# Shaping a minibinder for a YCII-related protein

The target is a bacterial YCII-related domain-containing protein.

Target sequence: METTHVLYLATPPRPSFYMDATPEEYAVIEQHFAFLDGLRQQGKLVLAGPALDGAFGVAILKITDLDEARTIVATDPAVVTGLFTPSLHPLSLGPVTP

Starting binder: MSREERNMQNALDFLERQINKIRDLAPGLYRQLMGAAQRLRRAPPGEKERIIRELERLIRRLEEKGIHLEAAAIAVGVIANSAIVAKAAQ

Structure prediction before any mutation:
């Protein structure tokens, strides 16, 4: 089974984060969304969004090399500042069935 | 000001900053989105849900035009979830 994508899970600093982010944390989130938008423009981001229960944010990366994904995610401003704790998981997504 | 009100104000401030990014790209939708966000800031609890749905519709119209303002969509989702939780606690 070959890696087709990488799952980027971004754990927030607390489960309530999406309900109670501070202005300073929102500023980092704005930079984080600019980072994701850059990946989208390169064709490297399939989807992204938060789990509404506060467990993590998810991003599915169209990247087949896990070391490349690690290098890219390490530049995410939310990771650089320590706001999010990243977790990367190689995926093998099969053919889509109707 | 309560914690919940402070959290809502922070989310609305962030939402308005995202809406400002489209002022020149989509000035008609910008006016509608900003107007709705400002009304939401002052709305009584019974009105908030309707205004939140209006914001959701307007963001979908941006997306239909190829303008993806993902941070705004997420902020509206957070605000919507906060309003549901506050209503259930009454």
């Amino acid at each position: 089974m070959e890696t087709t994508h990488v799952l980027y899970l971004a754990t927030p600093p607390r489960p309530s984060f999406y309900m109670d982010a501070t202005p300073e944390e929102y500023a980092v989130i704005e930079q984080h969304f600019a980072f994701l938008d850059g990946l989208r423009q390169q064709g490297k981001l399939v989807l992204a969004g938060p789990a509404l229960d506060g467990a993590f944010g998810v991003a599915i990366l169209k990247i087949t090399d896990l070391d490349e994904a690690r290098t890219i995610v390490a530049t995410d401003p939310a990771v650089v500042t320590g706001l999010f704790t990243p977790s990367l998981h190689p995926l093998s997504l099969g053919p889509v069935t109707p | 000001m309560s914690r919940e009100e402070r959290n809502m104000q922070n989310a609305l401030d962030f939402l308005e900053r995202q809406i400002n990014k489209i002022r020149d790209l989509a000035p008609g939708l910008y006016r509608q989105l900003m107007g709705a966000a400002q009304r939401l800031r002052r709305a009584p609890p019974g009105e908030k849900e309707r205004i939140i749905r209006e914001l959701e519709r307007l963001i979908r119209r941006l997306e239909e035009k190829g303008i993806h303002l993902e941070a705004a969509a997420i902020a509206v989702g957070v605000i919507a979830n906060s309003a549901i939780v506050a209503k259930a606690a009454q």

All structures and outcomes here come from computed predictions, not from measurements.

## A loop and the face of helix 1

Round 1 tests A26D for its effect on binding, and the predicted call is neutral. Neither alanine nor aspartate at this binder loop position keeps in contact with the target, which probably leaves the new charge little to act on. The starting design remains the reference, the best design so far and the base for each new change.

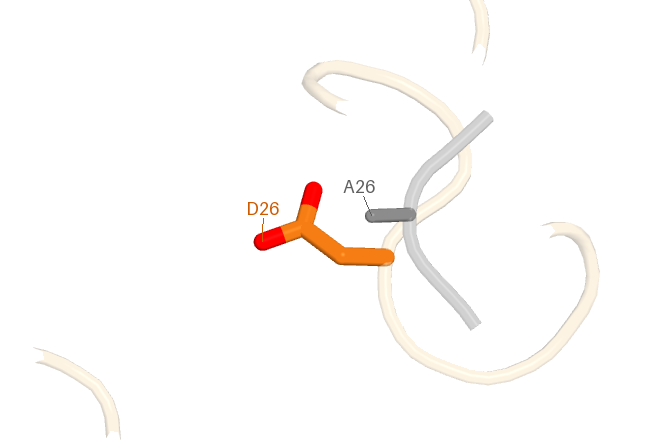
A26D, with the old side chain in gray and the new one in orange; target residues, blue in these close-ups, are too distant to appear. In every panel, a dashed line is a polar contact in that particular model; the discussion ignores those that don't recur across predictions.

Round 2 sets A11Y against the reference, and the prediction is far worse. Ala11, on binder helix 1, only grazes target Tyr26, and with tyrosine there the binder cannot be placed reliably. The large ring may simply not fit, and the change is dropped.

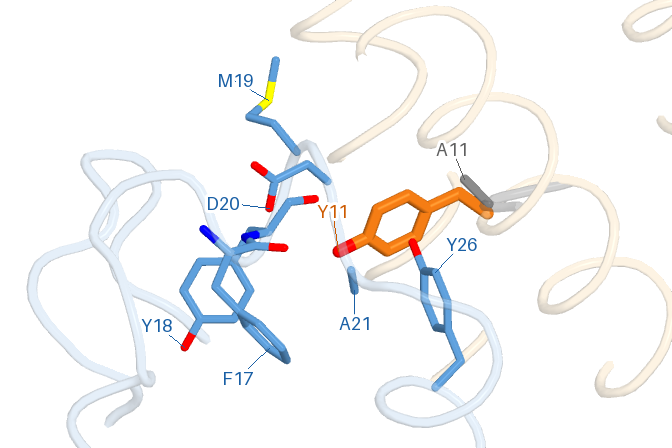
A11Y laid onto the earlier pose, near target Tyr18, Met19, Ala21 and Tyr26.

With F14S in round 3, affinity is expected to stay put. Binder Phe14 lies against target Tyr26, Ile29, Glu30 and Phe33, whereas serine keeps Tyr26 and hydrogen-bonds to Glu30. That bond, along with reshuffled contacts around binder helix 4, may offset the lost ring. Phe14 stays.

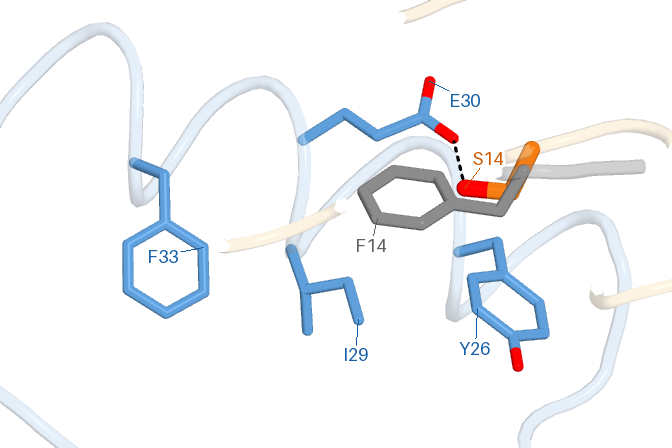
F14S among target Tyr26, Ile29, Glu30 and Phe33.

Round 4 evaluates N7I/Q18E/K21Y, and the computed call is strongly unfavorable. In the reference, binder Asn7 hydrogen-bonds to the backbone of target Met19, while binder Lys21 forms a salt bridge with target Glu30, which binder Gln18 brushes. The variant has no dependable pose and is set aside. Removing those polar links or putting an acid near Glu30 could each hurt, but the effects cannot be separated.

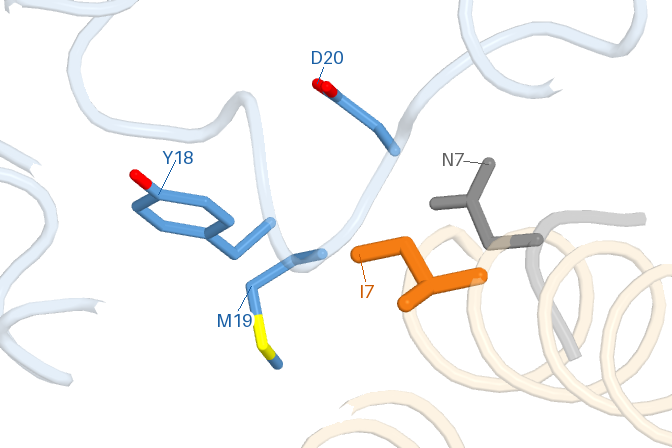
N7I laid onto the earlier pose, beside target Tyr18, Met19 and Asp20.

## Helix 4 and the stretch leading into it

In round 5, A72D/A73G/I84M is predicted to do better than the reference. None of the original helix 4 residues holds a contact with the target. Now binder Asp72 rests on target Pro50, and binder Gly73 skims target Tyr18 and Pro50, while Met84 stays clear. Helix 4 may sit more snugly, although binder Asn7 loses its hold on target Met19. No single change can take the credit, and all three carry forward.

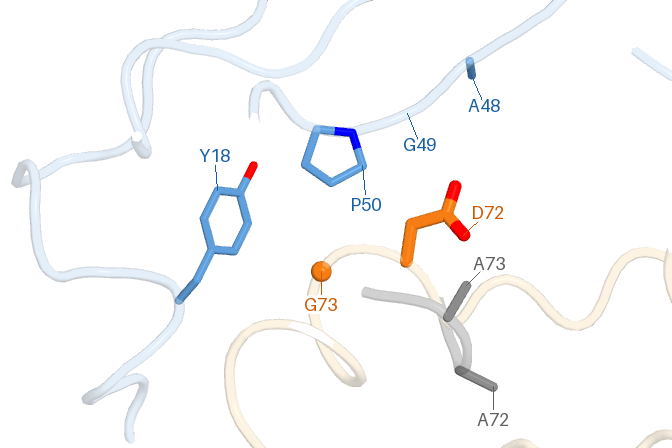
A72D and A73G, with the old binder laid onto the new pose, near target Tyr18, Ala48, Gly49 and Pro50.

Given E63Q in round 6, predicted affinity rises. Position 63, on binder helix 3, has no lasting target contact in either form, yet the pose shifts. Binder Asn7 regains its backbone hydrogen bond, and binder Gln18 and Leu69 reach target Glu30 and Phe33, respectively. Binder Phe14 and Glu70 leave Phe33, and Glu70 loses its salt bridge to target Arg40. The contacts do not reveal why removing this charge helps, but Gln63 joins the reference.

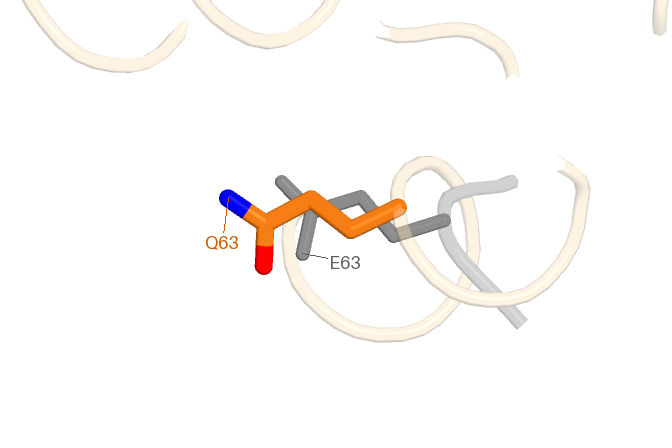
E63Q, with no target residue near enough to draw.

## Helix 1 and the loop before helix 4

Round 7 assesses F14L, and the predicted verdict is strongly unfavorable. Binder Phe14 now leans on target Tyr26 and Glu30, and leucine yields no trustworthy pose. Since serine is tolerated in the starting design, loss of the ring alone is a poor explanation. Leucine's branched shape or the reference's altered pose might matter. Phe14 is retained.

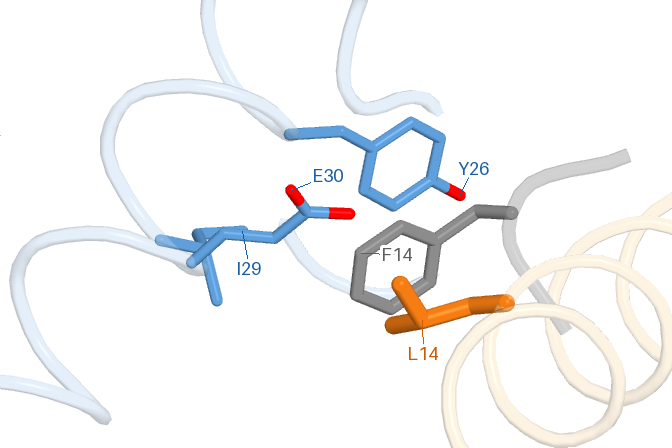
F14L beside target Tyr26, Ile29 and Glu30.

Round 8 compares I67L with the reference, and it is predicted to be far better. Neither side chain in this binder loop keeps a target contact, so the benefit looks indirect. Nearby, binder Leu69 gains packing against target Leu36 and Arg40, and binder Phe14 picks up target Ile29. Binder Gln18 and Lys21 let go of target Glu30, as binder His68 does of Arg40. A reshaped loop may seat the hydrophobic side chains well enough to outweigh those losses. Leu67 is kept.

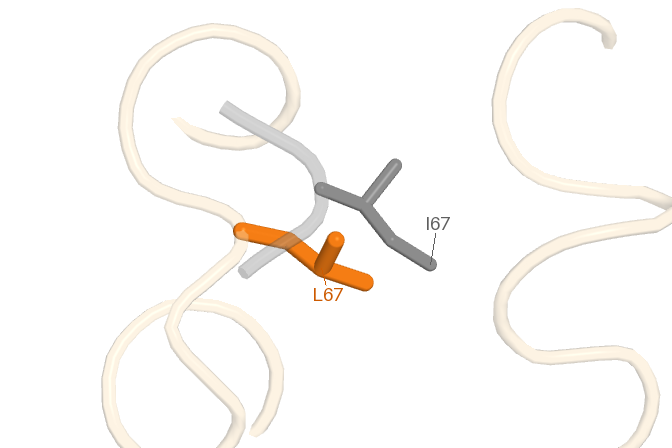
I67L, with no target residue within drawing range.

With A11M in round 9, affinity is expected to fall. Where binder Ala11 grazes target Tyr26, methionine also reaches target Tyr18 and Met19, but only glancingly. As with tyrosine, the added bulk seems to cost more than it returns, so alanine stays.

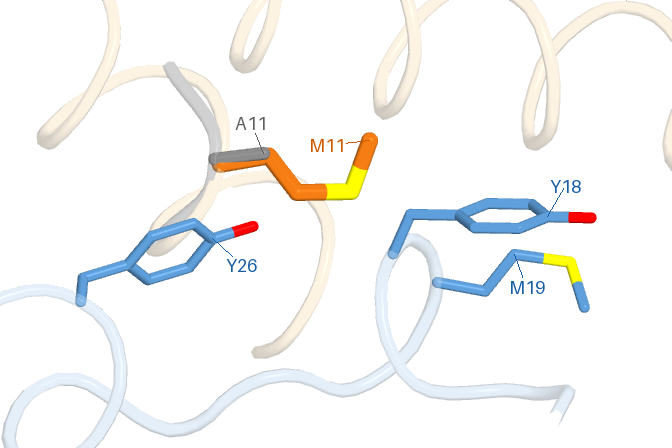
A11M near target Tyr18, Met19 and Tyr26.

## Across helices 1 and 4

Round 10 tests N10F/A11Y/D72I, and the computed call is strongly unfavorable. Binder Phe10 keeps the asparagine's contacts with target Pro23 and Tyr26. Binder Tyr11 meets the same residues and hydrogen-bonds to the backbone of target Ala21. On helix 4, Ile72 retains the aspartate's contact with target Pro50 but not Phe33.

The pose shifts, and binder Asn7 leaves target Met19 and Asp20 for Pro23. Tyr11 is a reasonable suspect, given round 2, though this round does not isolate it. None of the changes is kept.

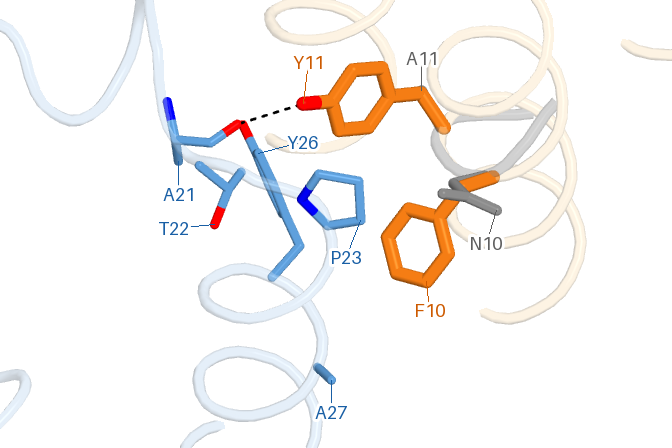
N10F and A11Y, with the old binder laid onto the new pose, near target Ala21, Pro23 and Tyr26.

In round 11, G73T is predicted to be about equal to the reference. Threonine settles against target Phe33, which binder Gly73 only skims, and binder Gln18 gains a hydrogen bond to target Glu30. There appears to be room for a small side chain, but filling it brings no clear gain. Gly73 remains.

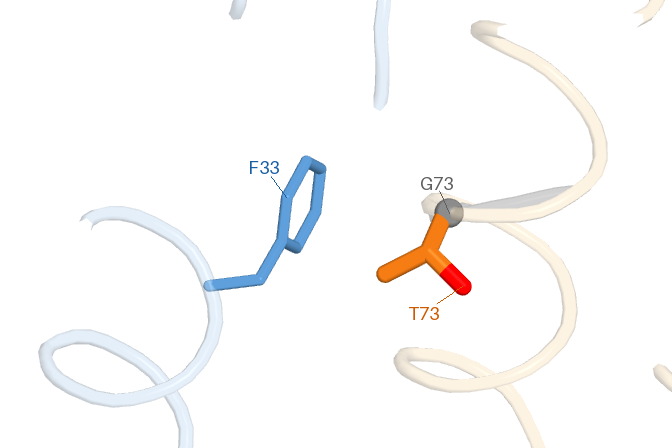
G73T next to target Phe33.

Given M84I in round 12, modelled affinity holds steady. Binder Met84 by now lies against target Met19, and the original isoleucine does the same. Either hydrophobic side chain seems to serve, hinting that the gain in round 5 owes more to the other changes. The reference keeps Met84.

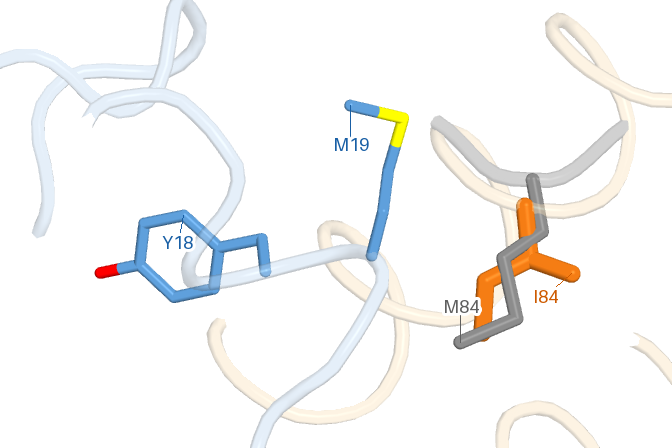
M84I beside target Tyr18 and Met19.

## Around target Arg40 and Met19

Round 13 evaluates L69R, and the predicted call is strongly unfavorable. Binder Leu69 nestles among target Leu36, Asp37, Arg40 and Leu45. Arginine keeps only Asp37, forming a salt bridge with it. Binder Lys21 regains its bridge to target Glu30, but binder Phe14 loses target Ile29, and binder Glu70 loses the bridge to Arg40 that the reference has recovered. Charge pairing apparently cannot replace leucine's hydrophobic fit, and the change is rejected.

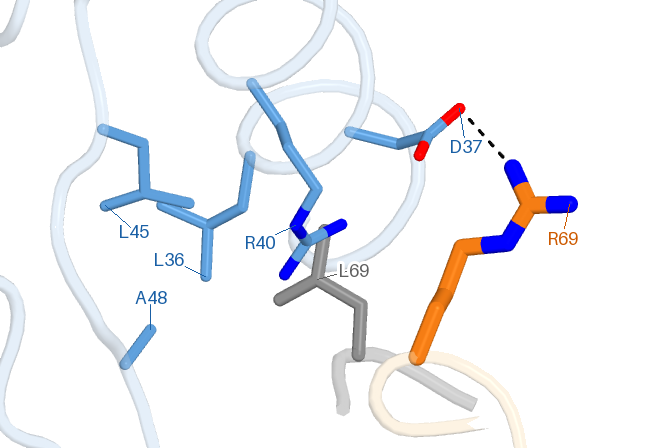
L69R among target Leu36, Asp37, Arg40 and Leu45.

Round 14 weighs Q38E/E70V/A83K against the reference, and the prediction is about even. Binder position 38, on helix 2, stays out of contact. Valine removes both binder Glu70's salt bridge with target Arg40 and its likely repulsion from target Asp37. At binder position 83, lysine rests on target Tyr18 where alanine meets target Met19. The reference is unchanged.

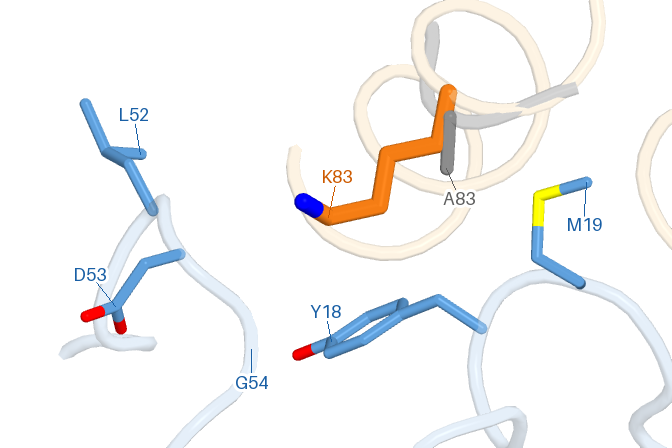
A83K near target Tyr18, Met19, Leu52 and Asp53.

With E70L alone in round 15, affinity is expected to stay about the same. Leucine makes no lasting target contact. Binder Glu70's attraction to target Arg40 and repulsion from target Asp37 may roughly cancel, making it cheap to replace. Glu70 stays.

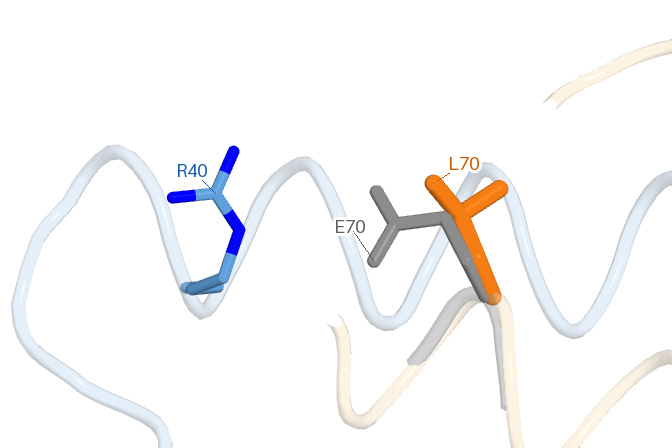
E70L beside target Arg40.

Round 16 tests N7L/E70P/M84A, and the computed verdict is strongly unfavorable. No reliable pose emerges. Leucine cannot hydrogen-bond through its side chain as binder Asn7 can, alanine offers target Met19 less surface than binder Met84, and proline may distort helix 4. Any of these could contribute, and none is adopted.

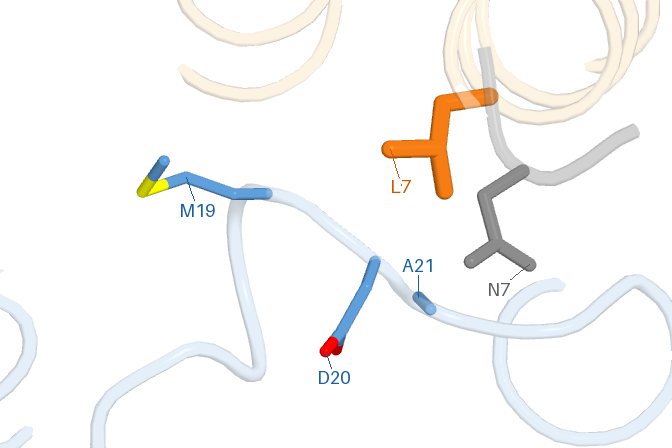
N7L near target Met19, Asp20 and Ala21.

## The whole interface

The best design is the one from round 8. It carries E63Q/I67L/A72D/A73G/I84M, has a confidently modelled interface and is predicted to be far better than the start.

Final binder: MSREERNMQNALDFLERQINKIRDLAPGLYRQLMGAAQRLRRAPPGEKERIIRELERLIRRLQEKGLHLEADGIAVGVIANSAMVAKAAQ

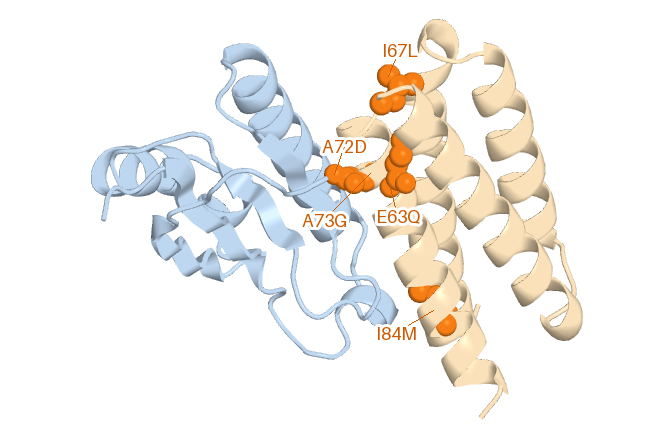
The final complex, with the target in pale blue, the binder in pale orange and the side chains that differ from the start as orange spheres.

The predictions favor a binder that holds this target with helices 1 and 4. On helix 1, that means polar Asn7 bonding to the backbone of target Met19, Asn10 against target Pro23 and Tyr26, and positively charged Arg17 paired with target Glu30. Binder Phe14 covers target Tyr26, Ile29 and Glu30, and position 11 does best as a small alanine. The case for Asn7 is tentative, since it is only replaced alongside other changes, and Arg17 is never varied.

On helix 4, the predictions favor hydrophobic Leu69 against target Leu36 and Leu45. Binder Asp72, Val76, Ile79 and Ala80 spread over the largely nonpolar surface of target Tyr18, Phe33, Pro50 and Leu52, while binder Ala83, Met84 and Lys87 gather around target Met19. Binder positions 70, 73 and 84 allow some variety, and Gln63 and Leu67 help without steady contacts of their own.

The changes to avoid, by these predictions, are bulk at binder position 11, leucine at 14 and arginine at 69. Well-seated hydrophobic packing appears to matter more to this target than an extra salt bridge.